Student: The target is a bacterial MmcQ/YjbR family DNA-binding protein: MNQPSTLKERILQYAQVHLGAEPEHLWAKFPRYAVLRHSENAKWFAVFLEVPGTRLGLERPESVDILDVKCGPLLAGSLLGIPGILPAYHMNKSNWVTLLLDGSLPEEEIIRLLELSYDLTKPAARRAGRPKAE

The starting minibinder is: MRKLTPKEYEEKKKEAQKIYKELSKEFNVGPPKKVSELSVDILLVGITIKLEDADSKEEFEAKLELLEFLANNFKDKDIQKHYKIFKKRYLSQ

Predicted complex (target, then binder):
């Protein structure tokens, strides 16, 4: 008997299958915190946290799953107008944003932003060296 | 590993306390009065985040020295694991 997977679980599965990134639980006392990083340079591209909603400025005292992703300084400000995207929690607010994993932001958009973060953080040789196909 | 002077030791303590204070509200703990009262787990979260967020090699080096200080002063396998990871990343830049 299978339970429906959570949004967090589906995003983690996407990263494992399509980005080749296994979640790492770096802090033993916070087993629900997880990081996705590149194997080549160890840079983080996603941070999964569980945070009381009041700490996020929400009218919800219960804990909310969130995902921090890197977006760079030019994009961060424009993303904050989108429902379900908040100023980065813990991470640098100039380069990161927080994505709510409560259903307010469509899964497709979360995946697009995760892929952007992955591309922004990968080794510079891979990023710079791709020739235009065809 | 070289021994820190008393002044250098106090500087590292103050830096660790500052990082802990920034996270204390999230974990419903009061501000620290002494380094010995710091939760190693909370401090590790804070310093690994600051290492990842570092905007310059100099900032990264400073935080790495703090992580090394923690690794030398706390017999904690997670601290030592993280130090090894970030040290390796620093050396390959």
């Amino acid at each position: 008997m299978n339970q429906p997977s959570t949004l967090k679980e589906r995003i983690l599965q996407y990263a494992q299958v399509h980005l080749g990134a296994e979640p790492e639980h770096l802090w033993a006392k916070f087993p629900r915190y997880a990081v996705l990083r590149h194997s080549e340079n160890a840079k983080w591209f996603a941070v999964f946290l569980e945070v009381p909603g009041t700490r996020l400025g929400l009218e919800r005292p219960e804990s909310v799953d969130i995902l921090d992703v890197k977006c760079g300084p030019l994009l961060a400000g424009s993303l904050l107008g989108i429902p379900g995207i908040l100023p980065a929690y813990h991470m640098n607010k100039s380069n990161w944003v927080t994505l709510l994993l409560d259903g307010s932001l469509p899964e497709e958009e979360i995946i697009r932003l995760l892929e952007l973060s992955y591309d922004l953080t990968k080794p510079a040789a891979r990023r710079a060296g791709r020739p235009k196909a065809e | 590993m070289r021994k820190l002077t008393p002044k250098e030791y106090e500087e590292k303590k103050k830096e660790a306390q500052k990082i802990y204070k920034e996270l204390s509200k999230e974990f419903n703990v009061g501000p620290p009065k002494k380094v010995s009262e710091l939760s190693v787990d909370i401090l590790l979260v804070g310093i690994t985040i600051k290492l990842e967020d570092a905007d310059s090699k100099e900032e990264f080096e400073a935080k790495l020295e703090l992580l090394e200080f923690l690794a030398n002063n706390f017999k904690d396998k997670d601290i030592q694991k993280h130090y090894k990871i970030f040290k390796k990343r620093y050396l390959s830049q």

Tutor: Every structure and change in binding here is predicted rather than measured.

Student: Where does the binder mutant Glu26Phe/Phe27Leu land relative to the starting design?

Tutor: On par, as predicted. In the first helix, Glu26 hydrogen-bonds to the target's Tyr33, His90 and Arg55, whereas Phe26 rests against Val51 and His90. Residue 27 shifts from target Phe30 to Tyr33. New packing may offset the lost hydrogen bonds, and the start remains the baseline.

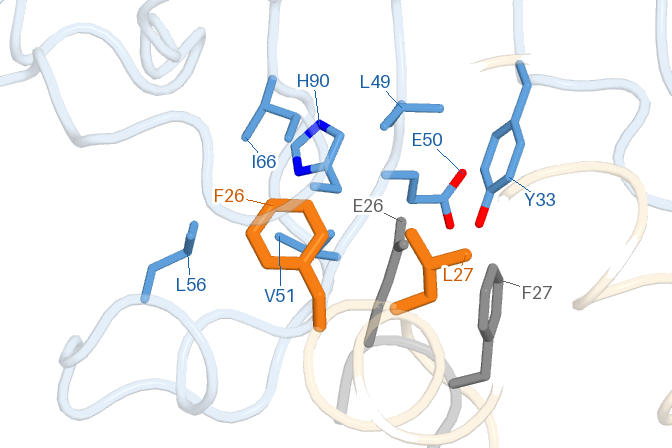
Glu26Phe/Phe27Leu near target Tyr33, Val51 and His90, with the old binder laid onto the new pose, old side chains gray, new ones orange and target residues blue. These views use one predicted model apiece and draw its polar contacts as dashes; some don't hold up in repeat predictions, and the text doesn't count them.

Student: Which binds more tightly, Phe27Tyr or the baseline?

Tutor: Neither; their predictions look equivalent. Phe27 lies against target Phe30, while Tyr27 only grazes target Arg55. That ring contact seems dispensable here, but Phe27 stays.

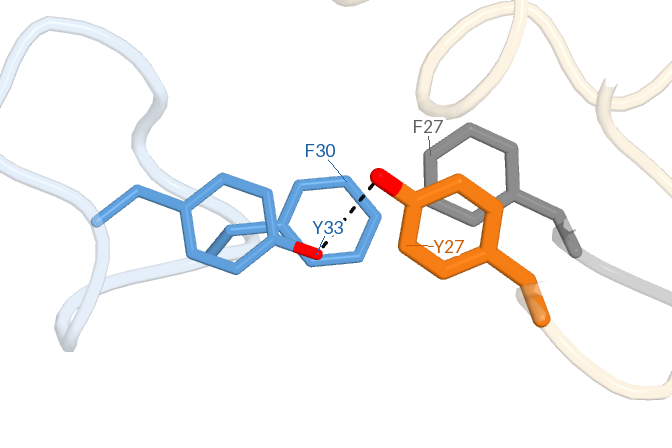
Phe27Tyr with target Phe30 and Tyr33.

Student: Should I expect Leu44Met to boost binding?

Tutor: No, expect no change. Leu44, in the second helix, packs against target Trp27, and the more flexible methionine just brushes it. The looser contact has no evident cost or benefit, so leucine remains.

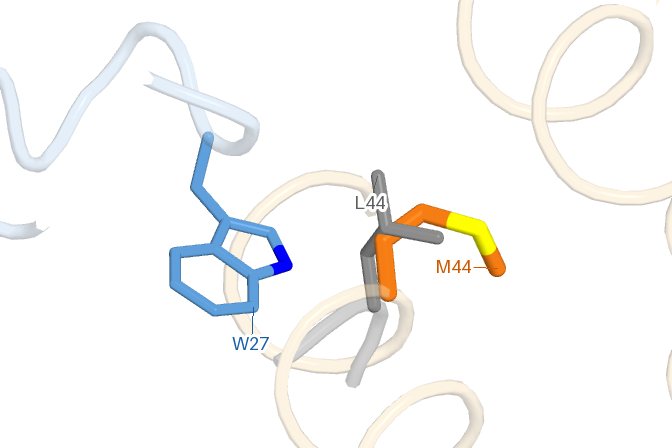
Leu44Met with target Trp27.

Student: Where does Ile49Trp/Glu52Trp land?

Tutor: Below the baseline, in the prediction. Ile49 nestles among target Trp44, His90 and Met91, while Glu52 touches Lys43, Trp44 and Met91 and hydrogen-bonds to the Trp44 backbone. The mutant cannot be placed reliably on the target. Such bulky rings may crowd this patch, though either could be responsible.

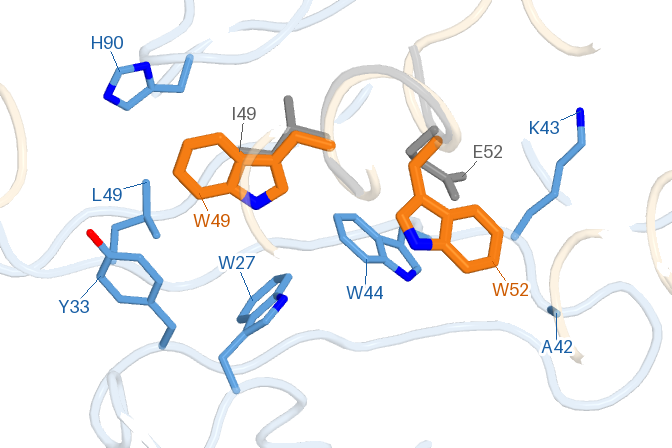
Ile49Trp/Glu52Trp near target Lys43, Trp44 and His90.

Student: Compare Leu23Phe with the baseline: which binds more tightly?

Tutor: The mutant is predicted to. Leu23, in the first helix, hardly reaches target His90, but phenylalanine packs against it. The longer, flat side chain probably gives the histidine ring a better surface to rest on. This becomes the baseline.

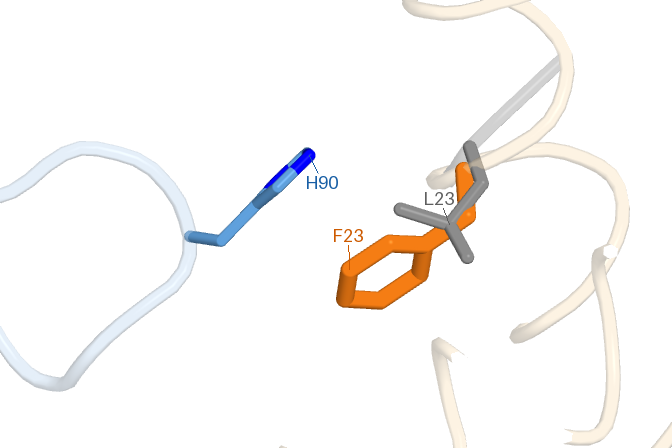
Leu23Phe with target His90.

Student: Is Glu52Lys/His82Tyr likely to help?

Tutor: No, expect a steep decline. Glu52 hydrogen-bonds to the backbone of target Trp44, and His82, in the fourth helix, to that of target Leu26. The mutant has no dependable binding position. Lysine cannot accept a hydrogen bond and brings positive charge near target Lys43, while tyrosine may be too long to replace histidine. Their effects cannot be separated.

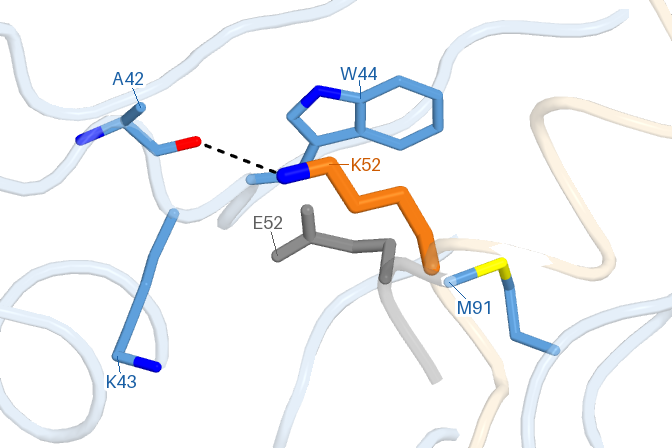
Glu52Lys with target Ala42, Lys43, Trp44 and Met91.

Student: How does Val45Leu place against the baseline?

Tutor: Above it, by prediction. Val45, in the second helix, touches target Trp27 and Phe30. Leucine keeps both and also reaches Tyr33, apparently filling this aromatic cluster better. Although binder Ile49 loses contact with target Met91, Leu45 is carried forward.

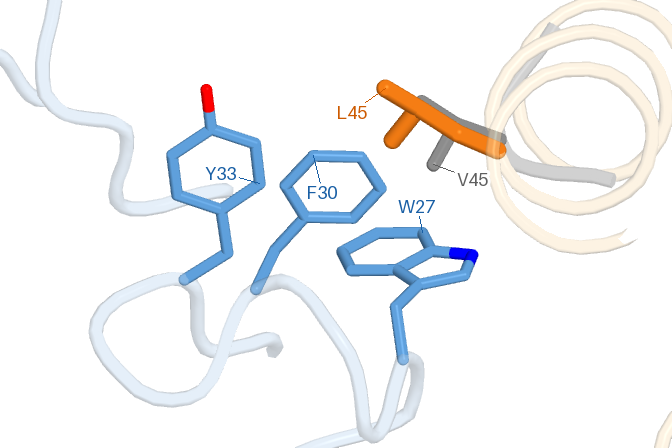
Val45Leu with target Trp27, Phe30 and Tyr33.

Student: Which holds on more tightly, Glu26Ser or the baseline?

Tutor: They come out alike in the model. Glu26 now hydrogen-bonds to target Tyr33, Tyr89 and His90, and the shorter serine keeps only Tyr89. Elsewhere, binder Ile49 regains target Met91 and binder Asp53 hydrogen-bonds to target Trp96, perhaps compensating. Glu26 stays, though its full network looks unnecessary.

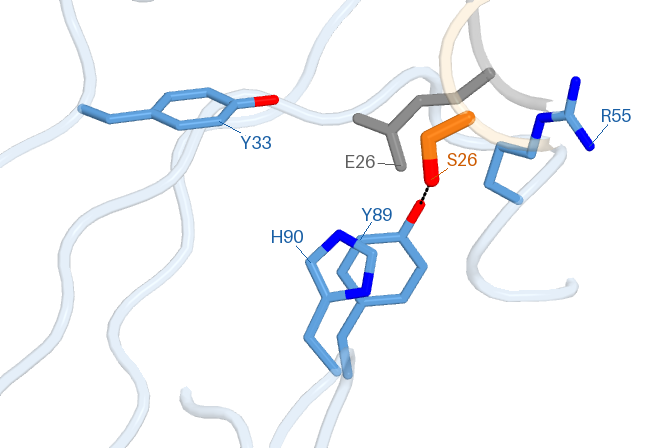
Glu26Ser with target Tyr33, Arg55, Tyr89 and His90.

Student: Should Lys25Leu improve binding?

Tutor: No change is expected. Lysine and leucine both merely skim target Arg55, so this first-helix side chain probably sits too far out for its charge to matter. Lys25 remains.

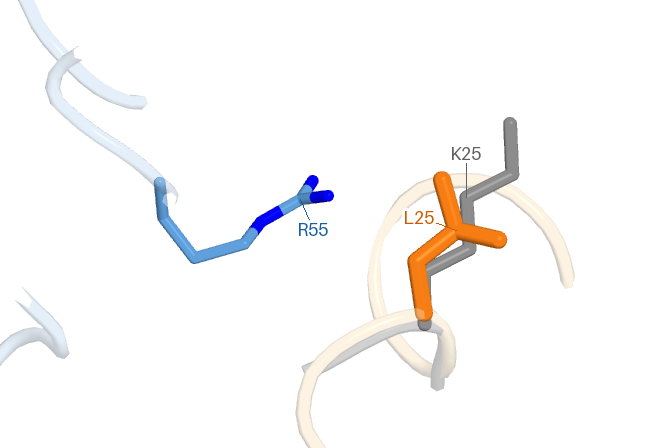
Lys25Leu with target Arg55.

Student: Where does Phe23Asn fall?

Tutor: Far below the baseline in predicted binding. The small, polar asparagine scarcely meets target His90, where phenylalanine packs. Binder His82 also loses its hydrogen bond to target Leu26, and contacts gained elsewhere do not make up the difference. This supports the idea that position 23 needs a broad nonpolar surface.

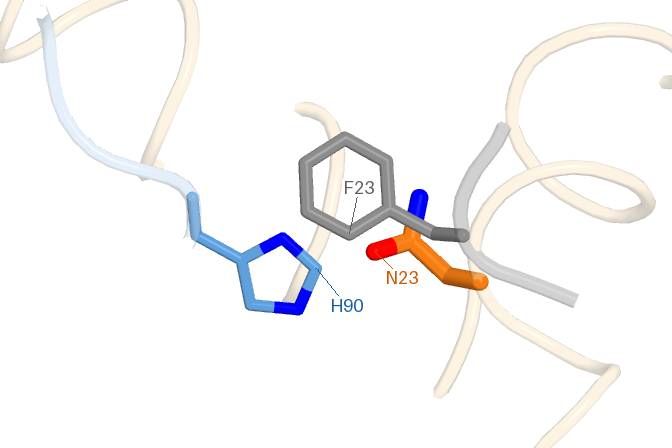
Phe23Asn with target His90.

Student: Between Phe27Tyr/Leu45His and the baseline, which binds better?

Tutor: The baseline, by a wide predicted margin. Tyr27 keeps the contact with target Phe30, but His45 loses it, retaining Trp27 and Tyr33. Phe27Tyr alone was neutral on an earlier baseline, so histidine is the likelier cause, perhaps because a polar ring is costly to bury among these aromatics.

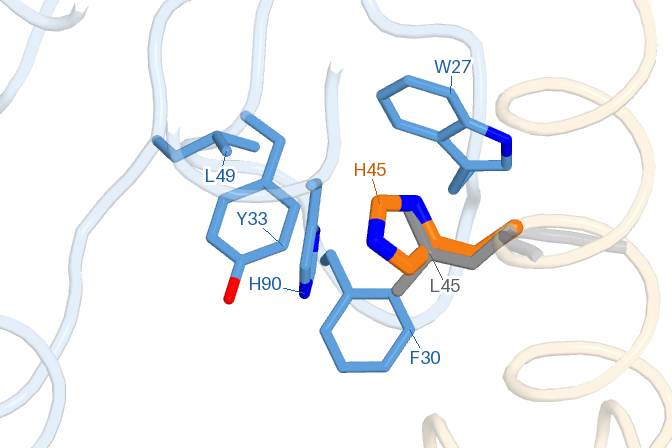
Leu45His with target Trp27, Phe30 and Tyr33.

Student: Should I expect a boost from Ile42Tyr/Asp53Asn?

Tutor: Yes, a boost is predicted. Both sit in the second helix. Ile42 only grazes target Phe30, whereas tyrosine packs against it. Asn53 keeps aspartate's contacts with target Met91 and Asn92 and adds a hydrogen bond to the His90 backbone, plausibly because its amide can donate one. Either replacement could supply the gain, and both enter the baseline.

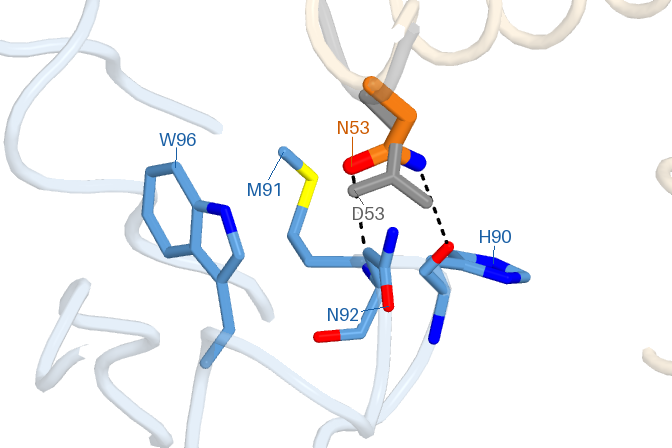
Asp53Asn with target His90, Met91, Asn92 and Trp96.

Student: Where does Glu26Asp/Phe86Tyr land?

Tutor: Below the baseline, the model says. Asp26 still hydrogen-bonds to target Tyr89 and His90 and adds a salt bridge to Arg55. Either ring at position 86, in the fourth helix, barely meets target Trp44. Those contacts don't explain the decline. Losses elsewhere might: binder Glu52 leaves target Met91, Ile85 leaves Arg37, and His82 loses its hydrogen bond to Leu26.

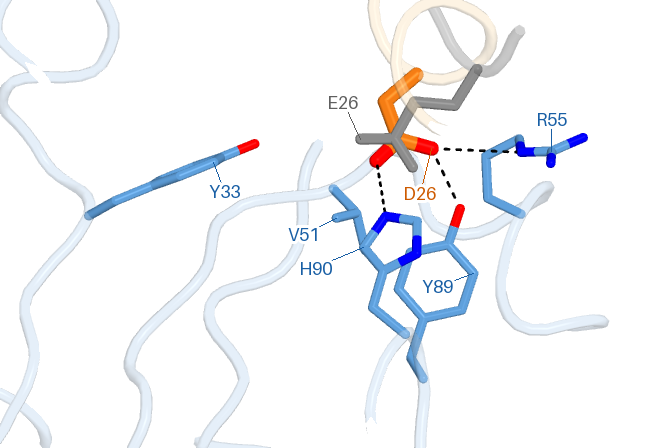
Glu26Asp with target Tyr33, Arg55, Tyr89 and His90.

Student: Which binds more tightly, Phe23Asp or the baseline?

Tutor: The baseline is predicted to, by far. Without the phenylalanine against target His90, the model finds no convincing arrangement. Like asparagine, aspartate is short and polar, and its charge probably makes it still harder to bury.

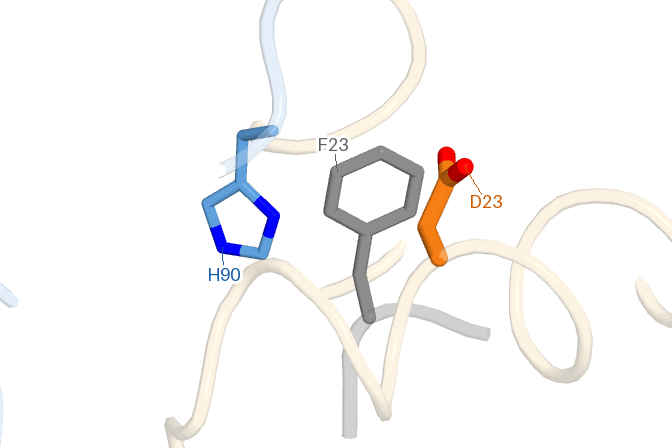
Phe23Asp with target His90, the mutant laid onto the earlier design's pose.

Student: Would Ile49Arg/Asn53Asp boost binding?

Tutor: No, expect a large drop. Ile49 packs among target Trp44, His90 and Met91, and Asn53 hydrogen-bonds to the His90 and Asn92 backbone, but the mutant's placement is uncertain. Earlier baselines tolerated Asp53, so suspicion falls mainly on arginine, a long, charged side chain in a largely nonpolar spot.

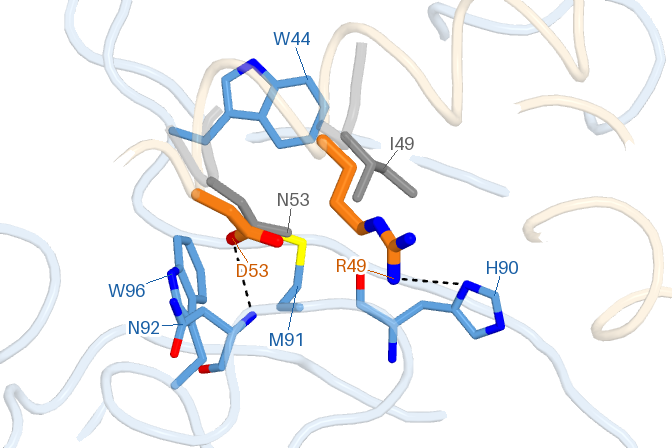
Ile49Arg/Asn53Asp with target Trp44, His90, Met91 and Asn92.

Student: And where does Leu38Asp/Asp78Gln land?

Tutor: On par in predicted binding. Neither original residue touches the target consistently. Asp38, in the second helix, just brushes target Lys29, and Gln78, in the fourth, stays clear. Binder Leu44 loses its packing with target Trp27, at no apparent cost. The baseline stands.

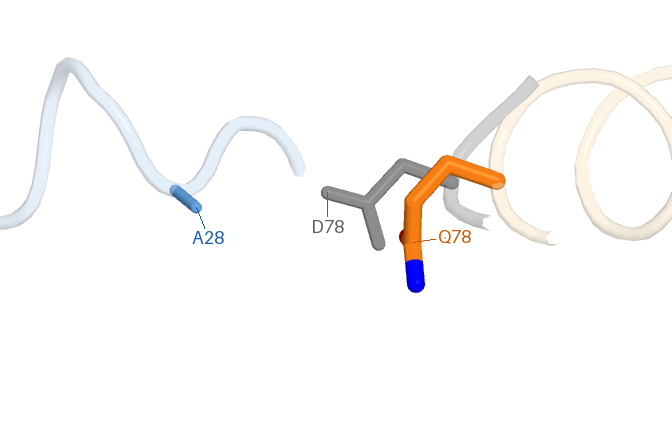
Asp78Gln with target Ala28.

Student: Which design is best overall?

Tutor: The one carrying Leu23Phe/Ile42Tyr/Val45Leu/Asp53Asn, which has a confidently modelled interface and is predicted to bind far better than the start: MRKLTPKEYEEKKKEAQKIYKEFSKEFNVGPPKKVSELSVDYLLLGITIKLENADSKEEFEAKLELLEFLANNFKDKDIQKHYKIFKKRYLSQ

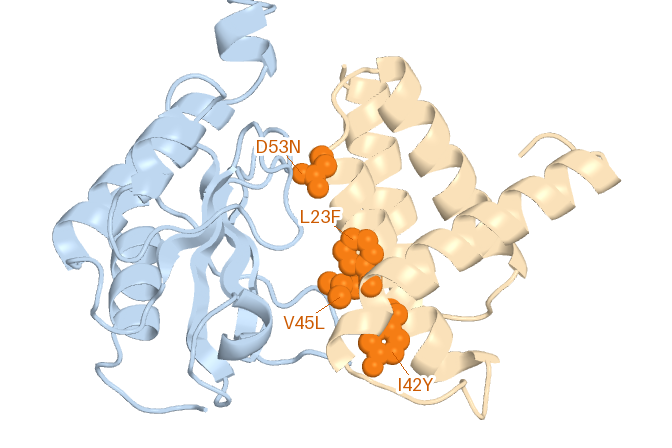
The final complex, with the target pale blue, the binder pale orange and side chains that differ from the start as orange spheres.

Student: What does this target want from a binder?

Tutor: The predictions favor nonpolar side chains fitted to its exposed rings. The clearest cases are binder Phe23 against target His90 and binder Leu45 among target Trp27, Phe30 and Tyr33. Binder Ile49 covers target Trp44, His90 and Met91. Binder Tyr42 against target Phe30 and binder Asn53 along the His90 and Asn92 backbone are favored as a pair.

Hydrogen bonds complete the modelled interface: binder Glu52 to the backbone of target Trp44, His82 to that of Leu26, Arg89 to that of Ala42, and Thr48 to Trp27. None of these residues was tested alone. Binder positions 25, 26, 27, 38, 44 and 78 accept some replacements without predicted gain.

The predictions argue against small polar residues at binder position 23 and, less directly because replacements came in pairs, against histidine at 45 and against tryptophan or positive charge at 49 and 52.